A tyrosine on a strand near the target's N-terminus is the landmark of this site, which also takes in the chain's first few residues and a helical stretch near its far end. The target is a bacterial DUF4160 domain-containing protein, possibly just one domain of it, and the binder is a 119-residue nanobody. All structures and binding effects here are computed predictions, not experimental findings.

Target sequence: MPTVLYISGWRLFFYSNEGSEPIHIHAQKADMECKFWILSEEVDIKEAFSFNLSTSGRKEIRKIIFKNFDLIVDSWNAYFNK

Starting nanobody: QVQLVESGGGLVQAGGSLRLSCAASGSISRNNLMGWYRQAPGKQRELVAAILTSGSTAYADSVKGRFTISRDNAKNTVYLQMNSLKPGDTAVYYCNLVLFEHGESYEYWGQGTQVTVSS

This is the structural model for those sequences.
């Protein structure tokens, strides 16, 4: 599970076995977990699932993903050699 | 085997500048992510800046406009130019390296270097 970034208590990461899925990012902070599909052409994200994700937590992680959008996309492509 | 060698920390007056360096040696993949995190006593380790071999960067909001991350891919070395330093920048700064290989990743941390900004 390569970590892309640790930021504001969030761990943003990929699972090594998910390279055939559409581009996405997993995030975890305390007991909150979530996965977002990355819509690289639209520069947008779509929640795939979440567990125990608070309203404030969702706002925070979405902001983090948008602020680091290009690095996340580039890291996915580098990790999965795409 | 990967080794990270950090340098450039120290004591500086507020408003001053420092430049941190971190050289990675050993079996380094072509694609990798290097960066700097910092930790002050009693606080969580937080991102300062990160840079991918492609040149894509990330910065913490607190350092945007004052710090610049760069890298020399040929030397697998990352630099952090820290300008307009404030006492709140005082922390141990850690170099971070993430190696990307097909279906695997490896993560390494430096020993940390102290940056102290006096008022």
């Amino acid at each position: 599970m390569p970590t892309v970034l640790y930021i504001s208590g969030w761990r943003l990461f990929f699972y090594s076995n998910e390279g055939s899925e559409p581009i996405h990012i997993h995030a975890q902070k305390a007991d909150m977990e979530c996965k977002f599909w990355i819509l690289s052409e639209e520069v947008d994200i779509k929640e795939a699932f979440s567990f125990n994700l608070s309203t404030s937590g969702r706002k925070e992680i979405r902001k983090i993903i948008f602020k680091n959008f290009d690095l996340i996309v580039d890291s996915w492509n580098a990790y999965f050699n795409k | 085997q990967v080794q990270l060698v950090e340098s450039g920390g120290g004591l500086v007056q507020a408003g001053g500048s420092l430049r941190l360096s971190c050289a990675a040696s050993g079996s380094i993949s072509r694609n990798n992510l290097m960066g700097w995190y910092r930790q002050a006593p009693g606080k969580q380790r937080e991102l300062v800046a990160a840079i991918l071999t492609s040149g894509s960067t990330a910065y913490a909001d607190s350092v945007k406009g004052r710090f610049t991350i760069s890298r020399d891919n040929a030397k697998n070395t990352v630099y952090l130019q820290m300008n307009s330093l404030k006492p709140g920048d005082t922390a141990v700064y850690y170099c971070n390296l993430v190696l990307f290989e097909h279906g695997e990743s490896y993560e390494y941390w430096g020993q940390g270097t102290q940056v102290t900004v006096s008022s």

Numbering runs sequentially along each chain, with no antibody scheme. That tyrosine, the target's Tyr6, meets the binder's framework residues Tyr37 and Trp109, while the binder's CDR2 faces the helical stretch. Each round mutates the parent, the best design so far.

Round 1 combines Asn31→Ser in CDR1 with Gly103→Ala in CDR3. Asn31 rests against the target's Ala78, and the backbone of Gly103 hydrogen-bonds to its Tyr79. The model suggests that the pair loosens binding relative to the parent. No reliable pose emerges, and the blame cannot be divided between the mutations.

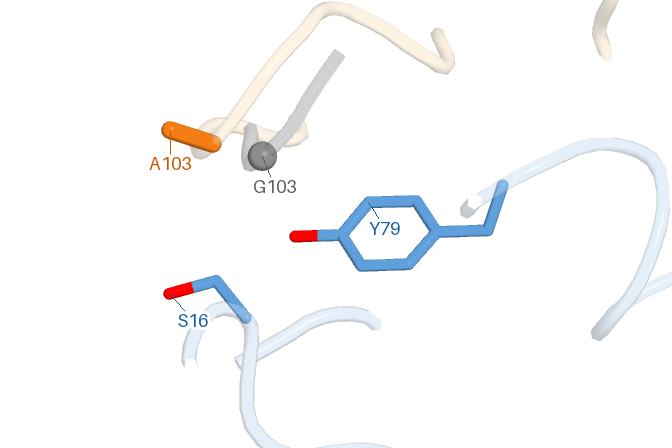
Gly103→Ala near the target's Ser16 and Tyr79, with the old residue in gray, the new one in orange and target residues in blue. Throughout, dashed lines are the polar contacts of just the one model drawn; only those that persist from model to model count as bonds in the text.

Round 2 tries Leu33→Trp in CDR1 and Ala58→Leu in CDR2. Leu33 contacts the target's Val4, while Ala58 grazes Leu5, Asn68 and Leu71. The predicted outcome is a loss, with no dependable placement of the binder. Both side chains grow, so either might crowd the interface.

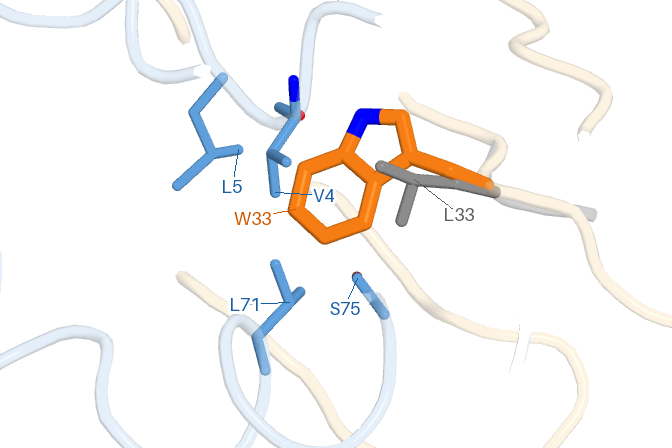
Leu33→Trp, laid onto the parent's pose, with the target's Val4, Leu5, Leu71 and Ser75.

Round 3 makes Leu52→Glu in CDR2, where the leucine lies against the target's Asp74. Computed binding seems weaker than the parent's, and the pose is uncertain. Losing a nonpolar contact is a plausible cause, perhaps compounded by placing one negative charge beside another.

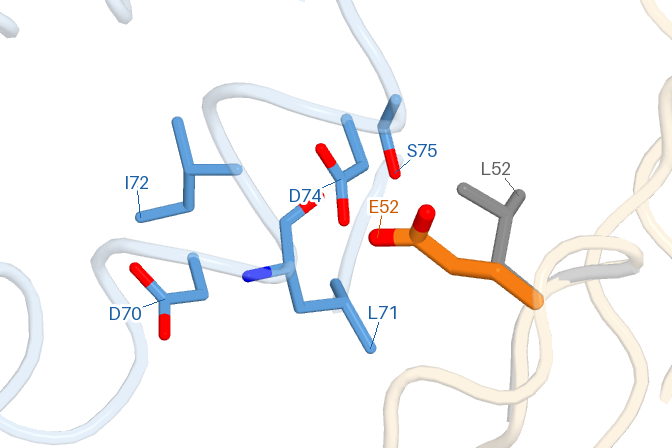
Leu52→Glu, laid onto the parent's pose, with the target's Asp70, Leu71, Ile72, Asp74 and Ser75.

Round 4 brings Ser56→Thr to CDR2, where the serine touches and hydrogen-bonds to the target's Asp74. Swap in threonine and the predicted binding ends up much stronger, making this the new parent. Thr56 keeps the bond and adds packing against Asp70 and Leu71, probably thanks to its extra methyl group. The binder's Leu52 and Phe100 now reach Ser75, and Ala58 settles against Leu71, although Glu104 loses a backbone hydrogen bond to Tyr79.

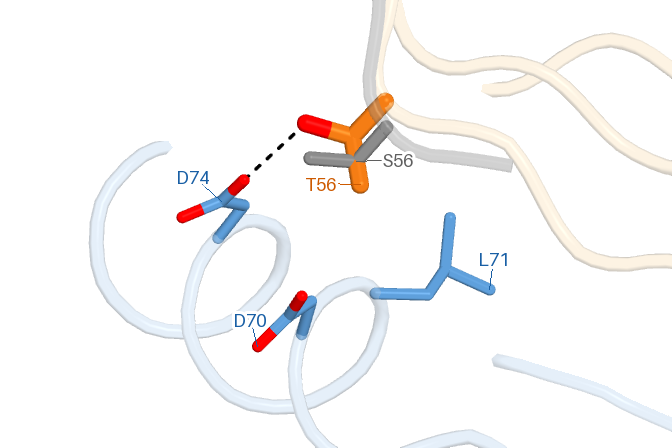
Ser56→Thr with the target's Asp70, Leu71 and Asp74.

Round 5 tests Leu52→Gln, replacing a side chain that now contacts the target's Leu71, Asp74 and Ser75. The model suggests that this loosens binding greatly, and it offers no trustworthy pose. Glutamine is uncharged, so the trouble here likely goes beyond repulsion to the loss of leucine's nonpolar fit.

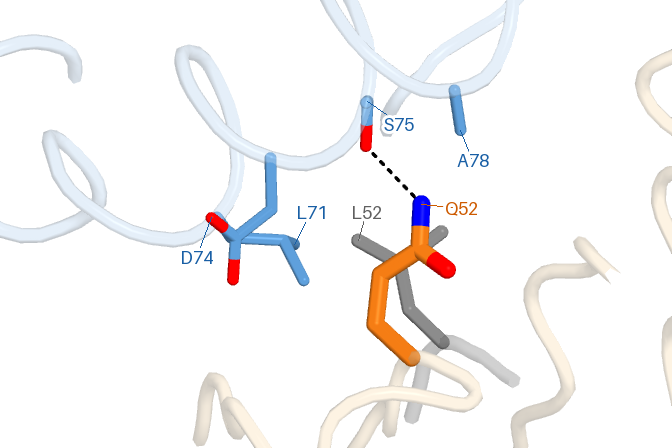
Leu52→Gln with the target's Leu71, Asp74, Ser75 and Ala78.

Round 6 introduces Gly103→Arg, at a glycine that only brushes the target's Ser16 and Tyr79. The predicted outcome is a wash, and the parent stays. Arg103 hydrogen-bonds to Tyr79 through its backbone, which glycine can also do, so the long side chain apparently adds little.

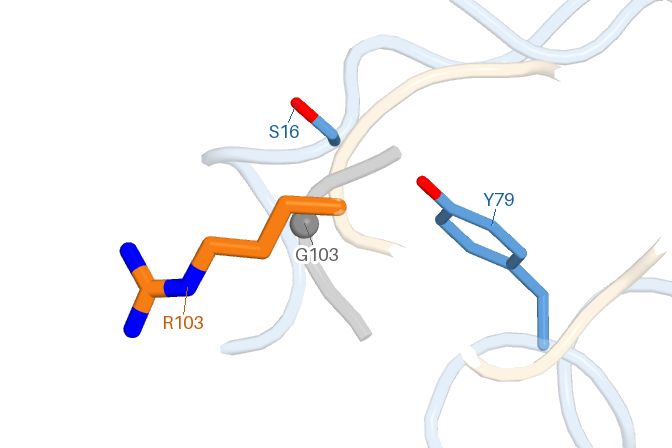
Gly103→Arg with the target's Ser16 and Tyr79.

Round 7 makes Leu52→Met, at the contact with the target's Leu71, Asp74 and Ser75. Modeled binding seems weaker than the parent's. Methionine touches the same residues, and the binder's Ser54 gains a hydrogen bond to Asp74, but Leu33 leaves Val4. A flexible, unbranched chain may fill this space less snugly than leucine.

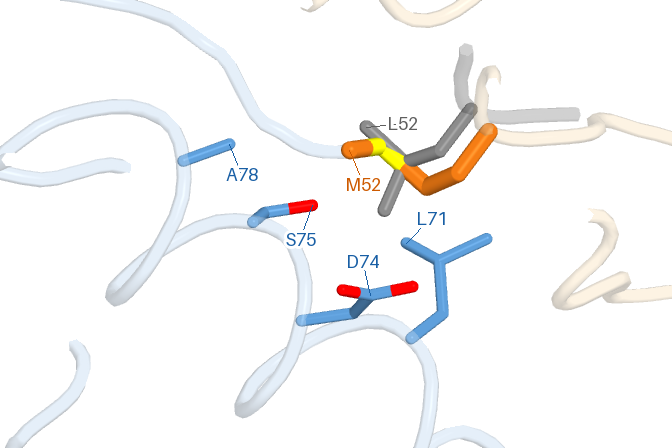
Leu52→Met with the target's Leu71, Asp74, Ser75 and Ala78.

Round 8 puts Leu52→Thr opposite the target's Leu71, Asp74 and Ser75, which the leucine touches. With this swap, the nanobody is expected to be a much weaker binder, and its position is unresolved. Shorter and more polar, threonine probably cannot cover the same surface.

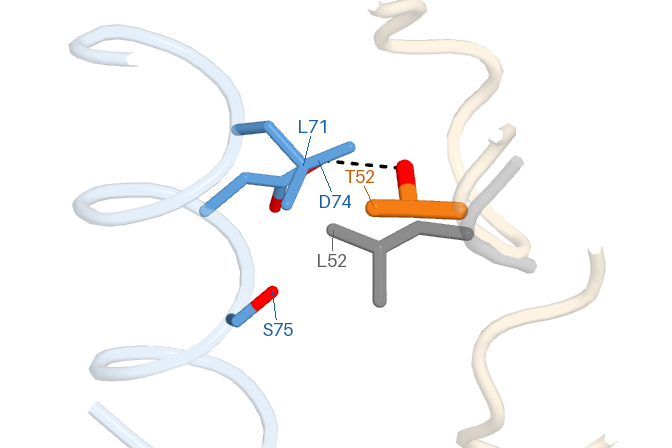
Leu52→Thr with the target's Leu71, Asp74 and Ser75.

Round 9 pairs Val98→Ile and Glu104→Ser in CDR3. Val98 skims the target's Pro2 and Thr3, and Glu104 hardly reaches Tyr79. The model suggests that the pair tightens binding, and both mutations are carried forward. Ile98, one carbon larger, sits against Thr3, while Ser104 makes a backbone hydrogen bond to Tyr79. Either or both could account for the gain.

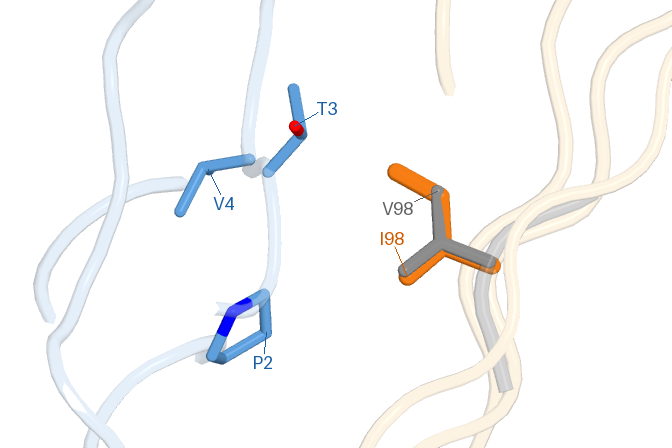
Val98→Ile with the target's Pro2, Thr3 and Val4.

Round 10 combines Leu52→Tyr with Ser105→Asn in CDR3. Leu52 lies on the target's Leu71, Asp74 and Ser75, and Ser105 on Pro2. The computed outcome is a large loss, with no credible pose. Tyrosine may be too bulky here, but the asparagine could also be responsible.

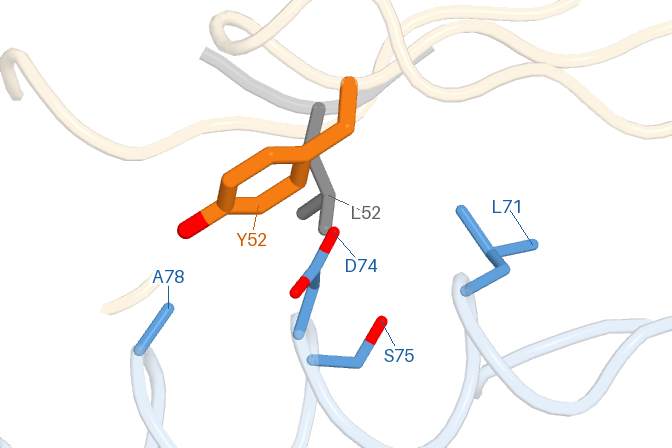
Leu52→Tyr with the target's Leu71, Asp74, Ser75 and Ala78.

Round 11 tries Ile98→Leu, where isoleucine rests on the target's Thr3. Predicted binding seems far weaker than the parent's. Leu98 scarcely meets Thr3, and although the binder's Ser105 picks up Tyr79, Leu33 loses Val4 and Glu107 loses both its packing and its hydrogen bond with Tyr6. The two side chains are isomers, so shape likely matters: isoleucine, like valine, branches next to the backbone.

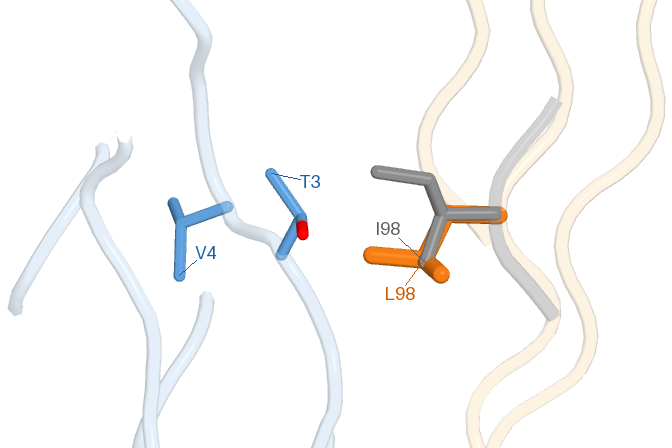
Ile98→Leu with the target's Thr3 and Val4.

Round 12 makes Ser54→Lys in CDR2, where serine is at the fringe of the target's Asp74. Swap in lysine and the design is predicted to bind much like the parent, which is retained. Lys54 lies against Asp74 and forms a salt bridge with it. The costs of shedding water and ordering a long side chain may cancel that attraction.

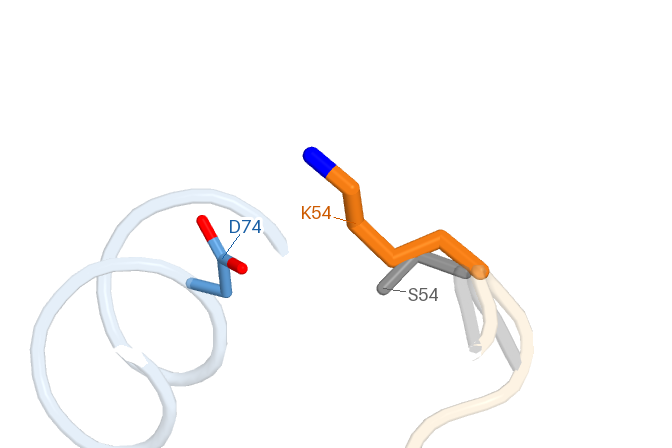
Ser54→Lys with the target's Asp74.

Round 13 joins Leu52→Phe to Ser104→Asn. Leu52 contacts the target's Leu71, Asp74 and Ser75, and the Ser104 backbone bonds to Tyr79. The model suggests that the pair loosens binding sharply. Phe52 trades Leu71 for Ala78, and Asn104 loses the bond. The binder's Leu33 moves from Val4 to Leu71, Thr56 stops packing on Asp74, and Ala58 leaves Leu71. New hydrogen bonds from Ser54 to Asp74 and Gly103 to Tyr79 apparently fail to compensate. Either mutation could drive this rearrangement.

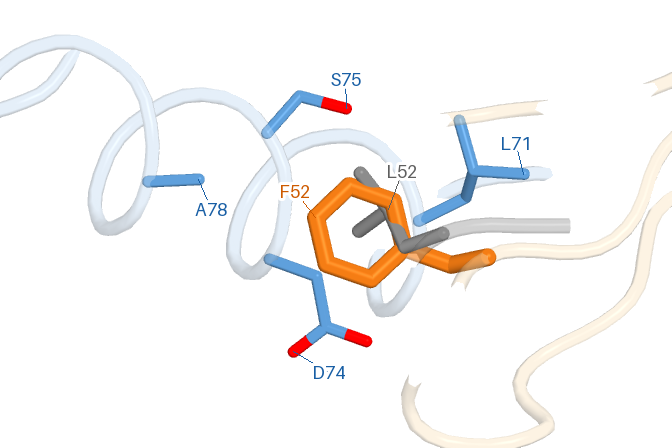
Leu52→Phe with the target's Leu71, Asp74, Ser75 and Ala78.

Round 14 pairs Thr56→Glu with Glu107→Arg in CDR3. Thr56 touches the target's Asp70, Leu71 and Asp74, hydrogen-bonding to the last, while Glu107 lies against Tyr6 and bonds to it and Thr3. The predicted outcome is a heavy loss, without a reliable pose. Glutamate could be repelled by the two aspartates, and arginine cannot accept hydrogen bonds as Glu107 can, but the effects are not separable.

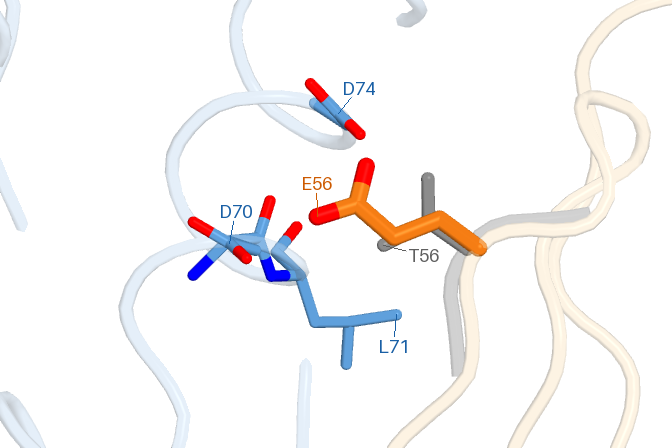
Thr56→Glu, laid onto the parent's pose, with the target's Asp70, Leu71 and Asp74.

Round 15 revisits Gly103→Arg in the current parent, whose glycine grazes the target's Ser16 and Tyr79. Modeled binding seems level with the parent's, so glycine stays. Arginine makes the same faint contacts, suggesting that this position has room but offers it no partner.

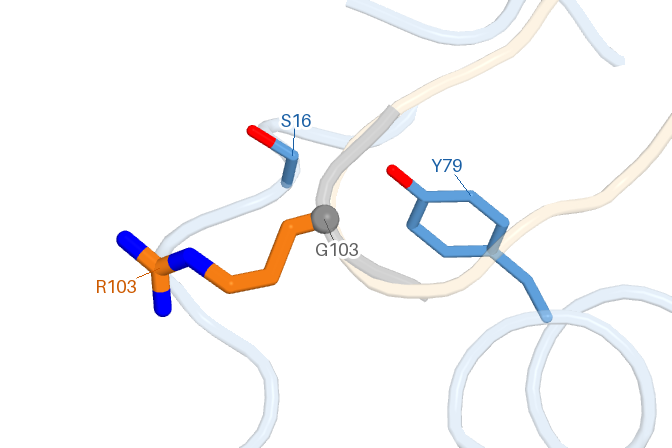
Gly103→Arg in the current parent, with the target's Ser16 and Tyr79.

Round 16 makes Glu107→Asp, shortening the side chain that lies on the target's Tyr6 and hydrogen-bonds to Thr3 and Tyr6. Swap it in and the predicted binding ends up far weaker. Asp107 keeps only the bond to Tyr6, despite new bonds elsewhere from the binder's Glu101 backbone to Tyr79 and from Ser105 to the Met1 backbone. The charge is unchanged, so glutamate's reach probably matters.

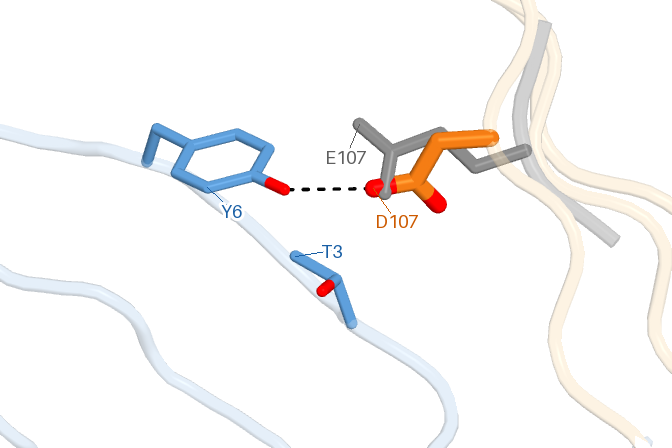
Glu107→Asp with the target's Thr3 and Tyr6.

Round 17 tries Phe100→Tyr in CDR3, where the ring contacts the target's Ser75, Ala78 and Tyr79. The model suggests that this tightens binding, and the mutation is kept. Tyr100 retains Ser75 and Tyr79, exchanges Ala78 for Pro2, and hydrogen-bonds to the Thr3 backbone. The added hydroxyl likely lets one residue link both parts of the site. The binder's Asn31 gains a bond to the Ala78 backbone, Leu52 shifts from Leu71 to Ala78, and Leu47 loses Ile7.

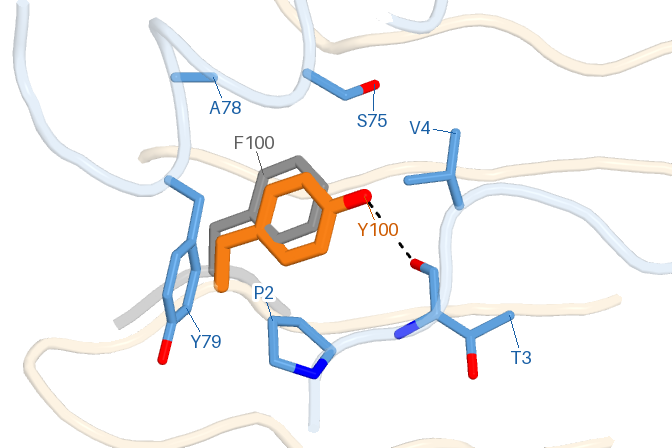
Phe100→Tyr with the target's Pro2, Thr3, Val4, Ser75, Ala78 and Tyr79.

The best design overall carries Ser56→Thr, Val98→Ile, Phe100→Tyr and Glu104→Ser. Its interface is modeled with confidence, and it is predicted to bind far more strongly than the starting nanobody.

Final nanobody: QVQLVESGGGLVQAGGSLRLSCAASGSISRNNLMGWYRQAPGKQRELVAAILTSGTTAYADSVKGRFTISRDNAKNTVYLQMNSLKPGDTAVYYCNLILYEHGSSYEYWGQGTQVTVSS

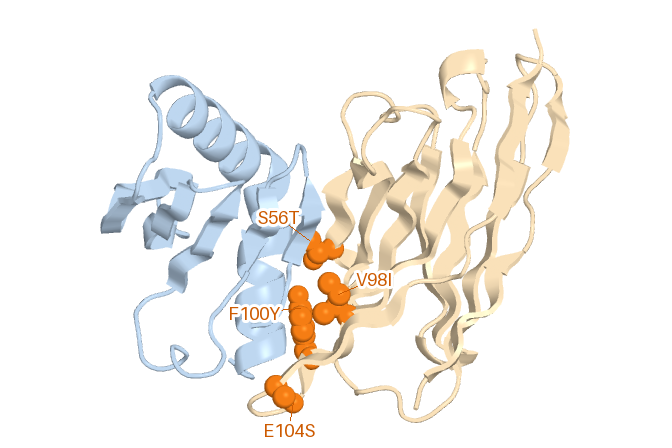
The final complex, with the target in pale blue, the binder in pale orange and side chains that differ from the start as orange spheres.

Along the target's helical stretch, the predictions favor close packing with well-placed hydroxyls. Binder position 56 suits threonine, which bonds to Asp74 while touching Asp70 and Leu71. Position 52 prefers leucine to every replacement tried, and position 100 suits a tyrosine spanning from Ser75 and Tyr79 to the N-terminus.

Near that N-terminus, the predictions favor isoleucine at 98 against the target's Thr3 and a full-length glutamate at 107 against Tyr6. Ser104, which arrived with Ile98, offers its backbone to Tyr79. The binder's Tyr37, Trp109 and Leu47 also hold the strand, and its Asp61 pairs with the target's Lys67, though these go untested.

The models argue against polar or unbranched replacements at 52, leucine at 98 and aspartate at 107. Aromatic rings at 52 and charged swaps at 56 and 107 are suspect, but appear only in paired mutations. Adding positive charge at 54 or 103 brings no predicted benefit, even when it creates a salt bridge.